User: How can a nanobody cover a site where aromatic rings sit among charged and hydroxyl-bearing side chains? The target is the SWIB/MDM2 domain of putative SWIB domain-containing protein R508, from Acanthamoeba polyphaga mimivirus.

Target sequence: GFNKPQTVPQSLKDLLKINDDVLSRSKVTELMYKYFTDNKMYNSKTKREIIPNSKIKKLFGMKEGDIITFYNMQTWLKKVYNE

Starting nanobody: EVQLLESGGGLVQPGGSLRLSCAASGFTSPYFFLSWVRQAPGKGPEWVSGIVWFPGVTYYADSVQGRFTISRDNSKNTLYLQMNSLRAEDTAVYYCARASLALLKEMPKHGLFDSRGQGTLVTVSS

Modelled complex:
């Protein structure tokens, strides 16, 4: 499952500066949240929504009105793995 | 290795209060979901409340909303559950349980957790 090593898409390797070819979905998820934290991408009031920067919008193929939450982030990430 | 140790359980009358603690260690990053899960005698596990450790976003099951408060002390690596207005149906062994945020797609059910402690017993009885 999510702890099993998987091939990391090049777009994630580039964004997250990953040198490994294979990482678990769990580890990539941690690196994604570190990226959100380092770039101050949490909603300032509730912190329940991740406010995407331009790189994340491009990575996920986000359209106007799309949102990222802690509950839907894996759905966004899954699209990247299907490329 | 993640280690979780629950404490604070005991016998309390209906309407009373208890505060549970979960001492945590072995975390290599702050990006995880930490929860209270309870199991009543003869029943399956029931998720009660959880927190996205960083940045501290909290969630509650409907059955405890307004009565229980989850919190954490980052400096002590400790999770808390303040339980007020306790009812007989709150009687259970309470477990502290951790999940990767990779699992956080719907509210956790049925042990979708990658680690848990030994539990602490809460008995609500007259």
């Amino acid at each position: 499952g999510f702890n099993k090593p998987q091939t990391v898409p090049q777009s994630l390797k580039d964004l997250l500066k990953i040198n490994d070819d294979v990482l678990s979905r769990s580890k990539v998820t941690e690196l994604m949240y570190k990226y959100f934290t380092d770039n101050k991408m949490y909603n300032s009031k509730t912190k329940r929504e991740i406010i995407p920067n331009s790189k994340i919008k491009k990575l996920f193929g986000m359209k106007e009105g799309d949102i990222i939450t802690f509950y839907n982030m894996q759905t966004w990430l899954k699209k990247v793995y299907n490329e | 290795e993640v280690q979780l140790l629950e404490s604070g359980g005991g016998l309390v009358q209906p309407g009373g209060s208890l505060r549970l603690s979960c001492a945590a260690s072995g975390f290599t990053s702050p990006y995880f979901f930490l929860s209270w899960v309870r199991q009543a005698p003869g029943k399956g596990p029931e998720w009660v409340s959880g927190i996205v450790w960083f940045p501290g976003v909290t969630y509650y099951a409907d059955s405890v909303q307004g009565r229980f408060t989850i919190s954490r002390d980052n400096s002590k690596n400790t999770l808390y559950l303040q339980m007020n207005s306790l009812r007989a149906e709150d009687t259970a062994v309470y477990y502290c349980a951790r999940a990767s945020l990779a699992l956080l797609k719907e509210m956790p059910k049925h042990g979708l957790f990658d680690s848990r402690g030994q539990g602490t017993l809460v008995t609500v009885s007259s």

Advisor: It has to bury nonpolar surface while leaving polar groups with water or a partner. All structures and binding effects here are model predictions, and experiments might show otherwise. Numbering is sequential along each chain, not by an antibody scheme.

User: What do P55→A and Y59→L do in the binder's CDR2?

Advisor: Expected affinity is about the same, so the starting design stays. P55 rests against target Y42, K47 and F70, whereas alanine only grazes F70. Leucine keeps position 59's contact with target Y71 and adds R48. Neighboring contacts also shift, so gains may offset losses.

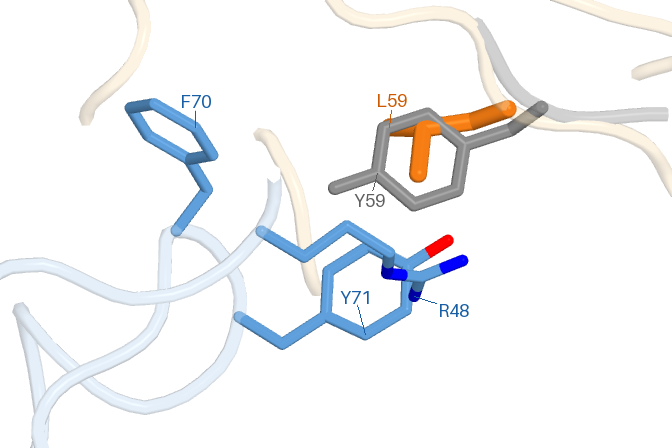
Y59→L beside target R48, F70 and Y71, with the old side chain gray, the new one orange and target residues blue. Throughout, dashed lines are the polar contacts of just the one model drawn; the text counts only contacts that most of the models share.

User: What about Y31→F in CDR1 with L104→F in CDR3?

Advisor: This pair is expected to enhance affinity, and both substitutions carry forward. F31 loses tyrosine's hydrogen bond to target T37 but still lies along E30, Y33, K34 and T37. F104, like leucine, meets target F70 and Y71. A ring may suit those aromatics better, though neither substitution is tested alone.

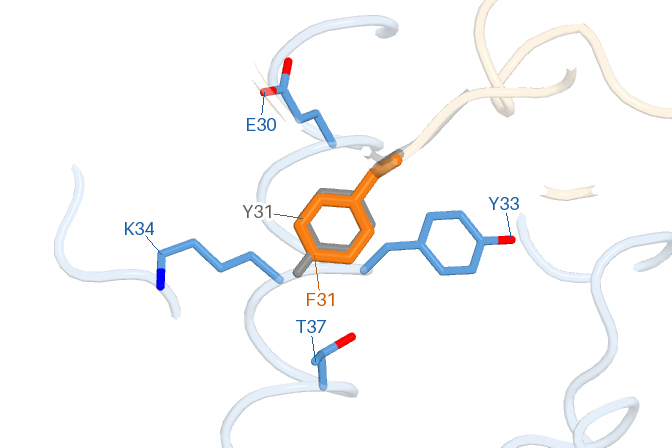
Y31→F beside target E30, Y33, K34 and T37.

User: And F54→H in CDR2 with K109→R in CDR3?

Advisor: Little change in affinity is predicted, and neither is kept. Either ring at 54 touches target T37, and neither basic residue at 109 has a lasting target contact. New contacts elsewhere with target F70 and R25 bring no evident benefit.

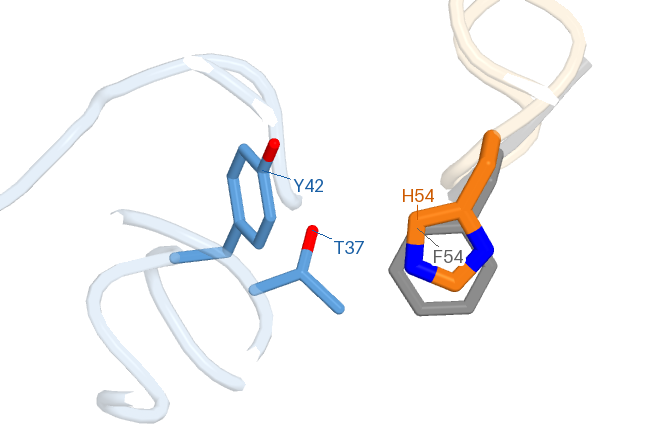
F54→H near target T37 and Y42.

User: How does A102→W in CDR3 fare?

Advisor: It is expected to reduce affinity sharply, so alanine stays. A102 fits against target F2 and T29, while the tryptophan candidate cannot be placed reliably. The indole probably needs more room than this spot offers.

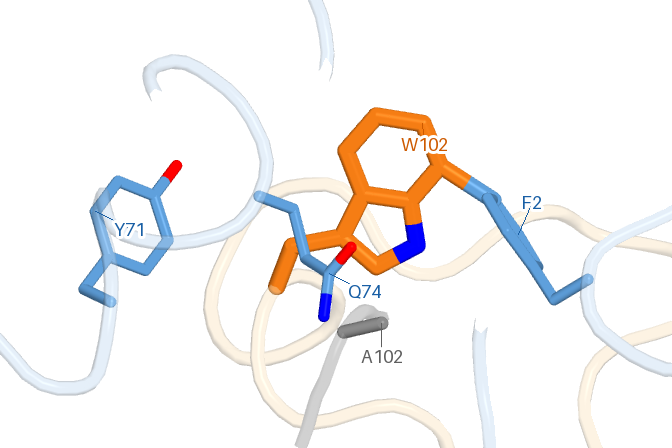
A102→W with target F2, Y71 and Q74, the old binder overlaid on the new pose.

User: What happens with K105→A in the same loop?

Advisor: Alanine is expected to enhance affinity, making this the best design so far. Both residues touch target Y71, so the contacts do not explain the gain. Shedding a flexible, positively charged side chain might help at a site with several basic residues.

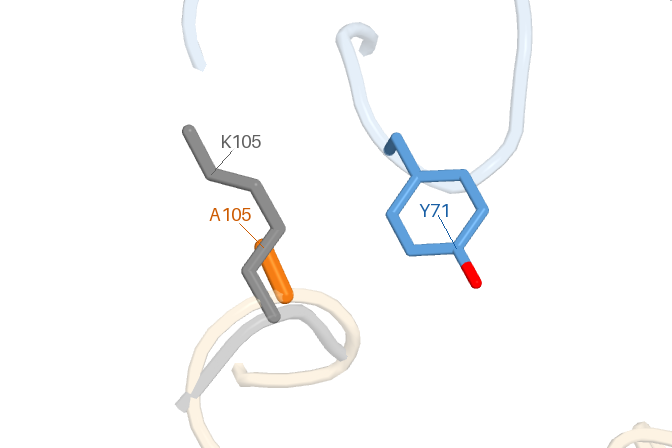
K105→A beside target Y71.

User: Suppose F31→Y is paired with V52→M in CDR2?

Advisor: Together they are expected to reduce affinity greatly, and both are dropped. Position 31 still lies along the same target helix, and methionine, like valine, touches target F70. The longer chain may fit poorly, or the restored hydroxyl may be costly to bury; the contacts cannot say.

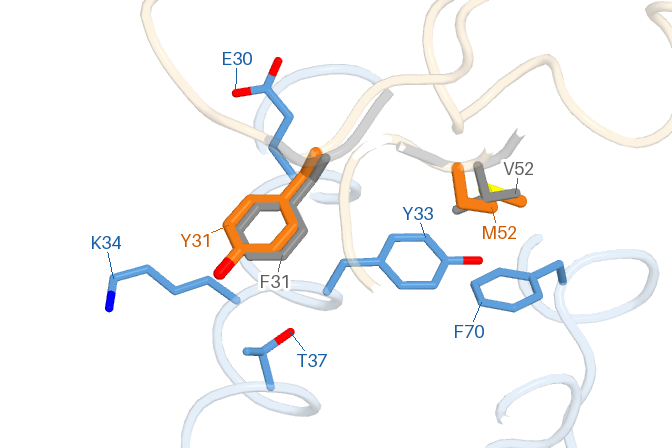
F31→Y and V52→M with target E30, Y33, K34, T37 and F70.

User: What about F31→I with Y59→V?

Advisor: A large reduction in affinity is expected, so both rings stay. F31 spans target E30, Y33, K34 and T37, and Y59 now touches R48 and Y71. The candidate has no dependable binding geometry. Smaller, branched side chains may cover these surfaces poorly, though either substitution could be responsible.

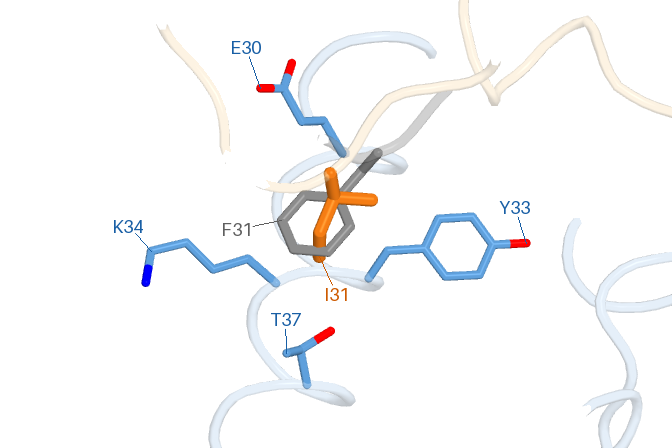
F31→I near target E30, Y33, K34 and T37.

User: And V52→L with F54→Y?

Advisor: These are expected to reduce affinity substantially, and neither carries forward. Position 52 still touches target F70, and 54 still touches T37, leaving the loss unexplained. Since the methionine candidate also fares badly, limited room at 52 is plausible, but the added hydroxyl at 54 could matter too.

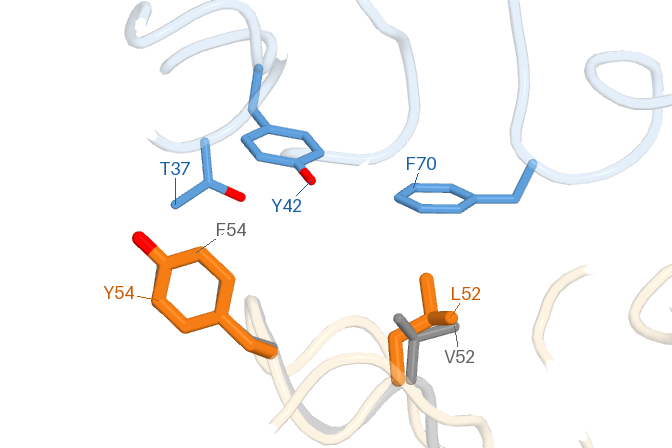
F54→Y and V52→L with target T37, Y42 and F70.

User: What does L34→M do in the binder's CDR1?

Advisor: Predicted affinity is essentially unchanged, and leucine remains. Neither side chain holds a contact with the target, which fits a conservative swap outside the interface.

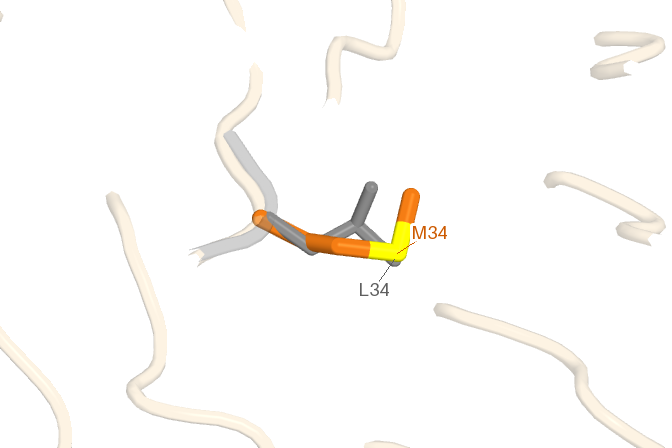
L34→M, with no target residue close enough to draw.

User: How about P55→D with Y59→W?

Advisor: The combination is expected to reduce affinity steeply and is set aside. P55 meets target Y42 and K47, and Y59 meets R48 and Y71, but no trustworthy arrangement emerges for their replacements. Burying aspartate's charge may be costly even near a lysine, or tryptophan may be too bulky.

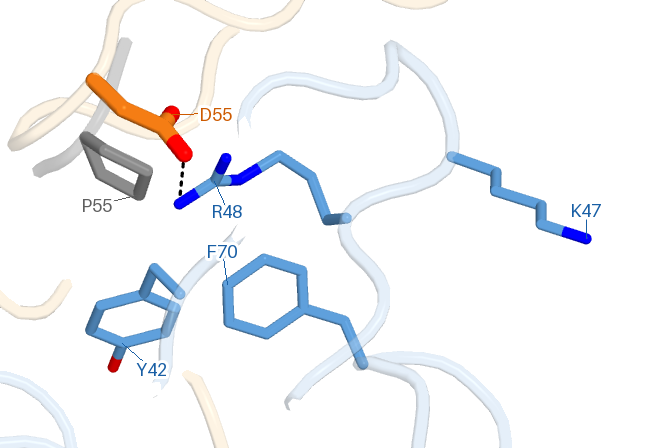
P55→D near target Y42, K47, R48 and F70.

User: What comes of P30→K in CDR1 with P55→L?

Advisor: They are expected to enhance affinity slightly, and both join the best design so far. Position 30 has no persistent target contact either way. L55 keeps target Y42 and K47 and reaches F70, while binder F54 shifts from target T37 to Y33 and Y42. Fuller nonpolar packing may help, although removing either proline could also alter its loop.

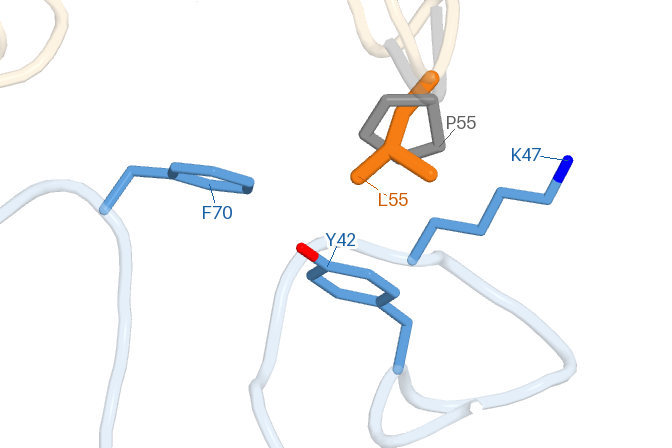
P55→L beside target Y42, K47 and F70.

User: And L55→N with L112→V in CDR3?

Advisor: Affinity is expected to hold level, so both leucines stay. N55 gives up target Y42 and F70 but still touches K47 and hydrogen-bonds to its backbone. Binder Y59 also gains a hydrogen bond to target R48, so polar contacts may compensate for lost packing. Neither residue at 112 engages the target steadily.

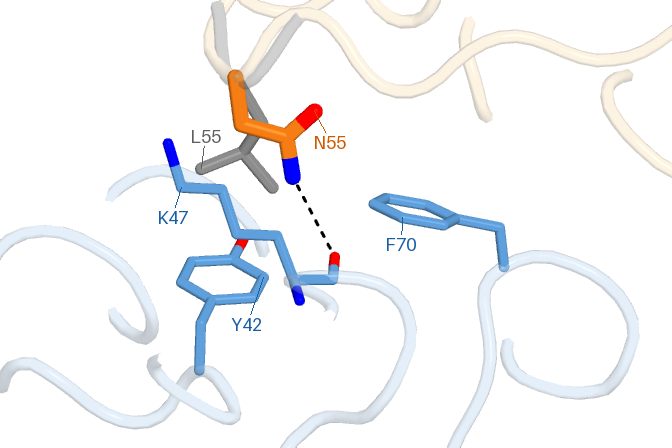
L55→N beside target Y42, K47 and F70.

User: What does V52→Y do alone?

Advisor: It is expected to reduce affinity severely, and valine is retained. V52 sits against target F70, whereas the tyrosine candidate has no convincing placement. This single substitution supports the inference that space at 52 is tight.

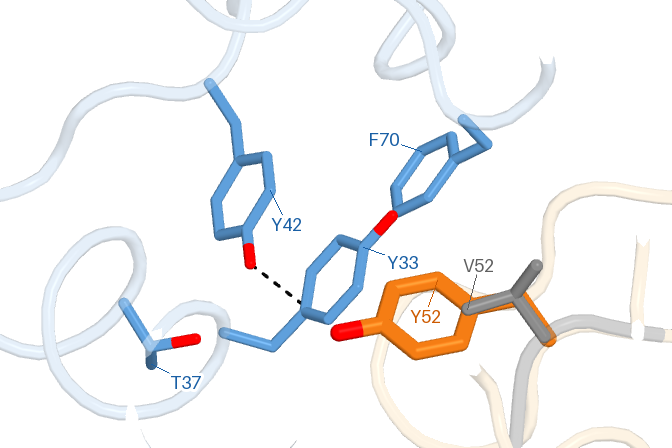
V52→Y near target Y33, T37, Y42 and F70.

User: How do A105→N and K109→R compare with the best design so far?

Advisor: They leave expected affinity about where it is and are not adopted. N105 keeps alanine's contact with target Y71 and adds a hydrogen bond to its backbone, while 109 still lacks a steady partner. The new bond may only repay the cost of taking the amide out of water.

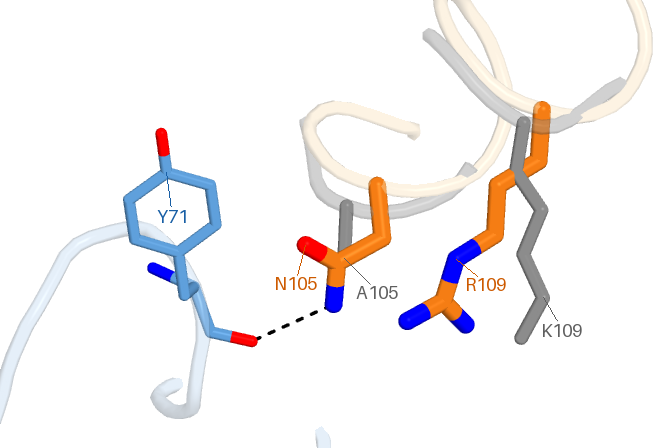
A105→N and K109→R, shown with target Y71.

User: What about F54→H with A105→N?

Advisor: This pairing is expected to enhance affinity, and both are kept. H54 retains phenylalanine's contacts with target Y33 and Y42 and adds a hydrogen bond to Y42. N105 again bonds to the backbone of target Y71, which alanine does not. Each substitution looks neutral alongside K109→R, but the earlier H54 candidate has P55, and its histidine touches target T37. With L55, histidine may be better placed, though the credit cannot be divided.

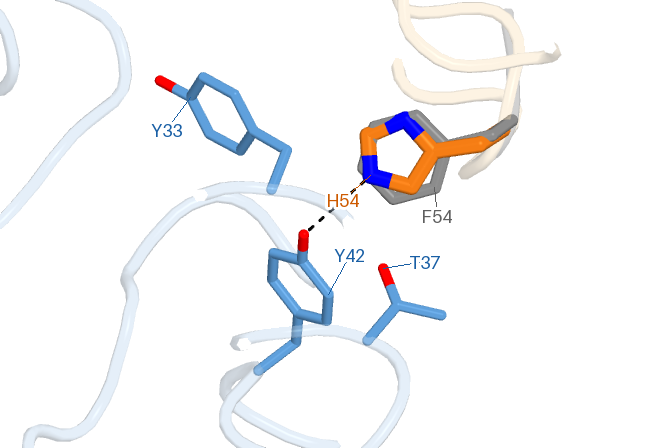
F54→H with target Y33, T37 and Y42.

User: Which candidate is best overall?

Advisor: That last one, whose substitutions together are expected to enhance affinity greatly over the start. It carries P30→K, Y31→F, F54→H, P55→L, L104→F and K105→N, and its interface is predicted with confidence.

Final nanobody: EVQLLESGGGLVQPGGSLRLSCAASGFTSKFFFLSWVRQAPGKGPEWVSGIVWHLGVTYYADSVQGRFTISRDNSKNTLYLQMNSLRAEDTAVYYCARASLALFNEMPKHGLFDSRGQGTLVTVSS

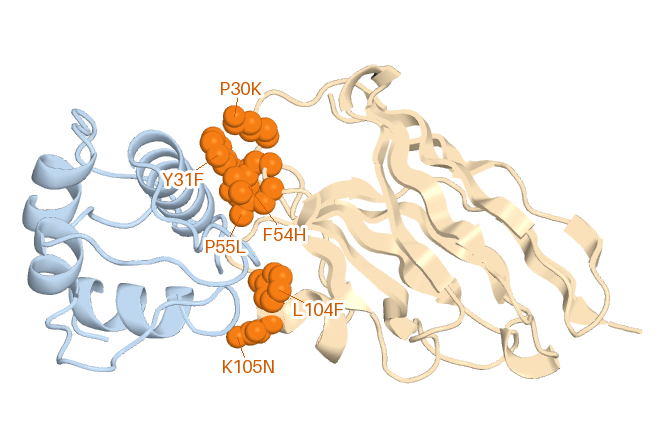
The final complex, with the target pale blue, the binder pale orange and side chains that differ from the start as orange spheres.

User: So what does this target want from a binder?

Advisor: The predictions favor nonpolar cover for its aromatics: binder F31 along the helix bearing target Y33, F104 against target F70 and Y71, Y59 against target R48 and Y71, and, more weakly, leucine at 55 against target Y42, K47 and F70. They also favor hydrogen-bonding partners around that cover. Binder H54 pairs with target Y42, N105 with the backbone of target Y71, and the unvaried S29, T58 and S100 with target E30, R48 and S26, respectively.

Compact side chains are favored at binder 52 and 102: valine against target F70 and alanine against target T29. Large aromatics at those two positions are the clearest things to avoid, and lysine at 105 is also disfavored. Small branched residues at 31 and 59 together, or aspartate at 55 with tryptophan at 59, look risky too, but that evidence comes only from paired substitutions.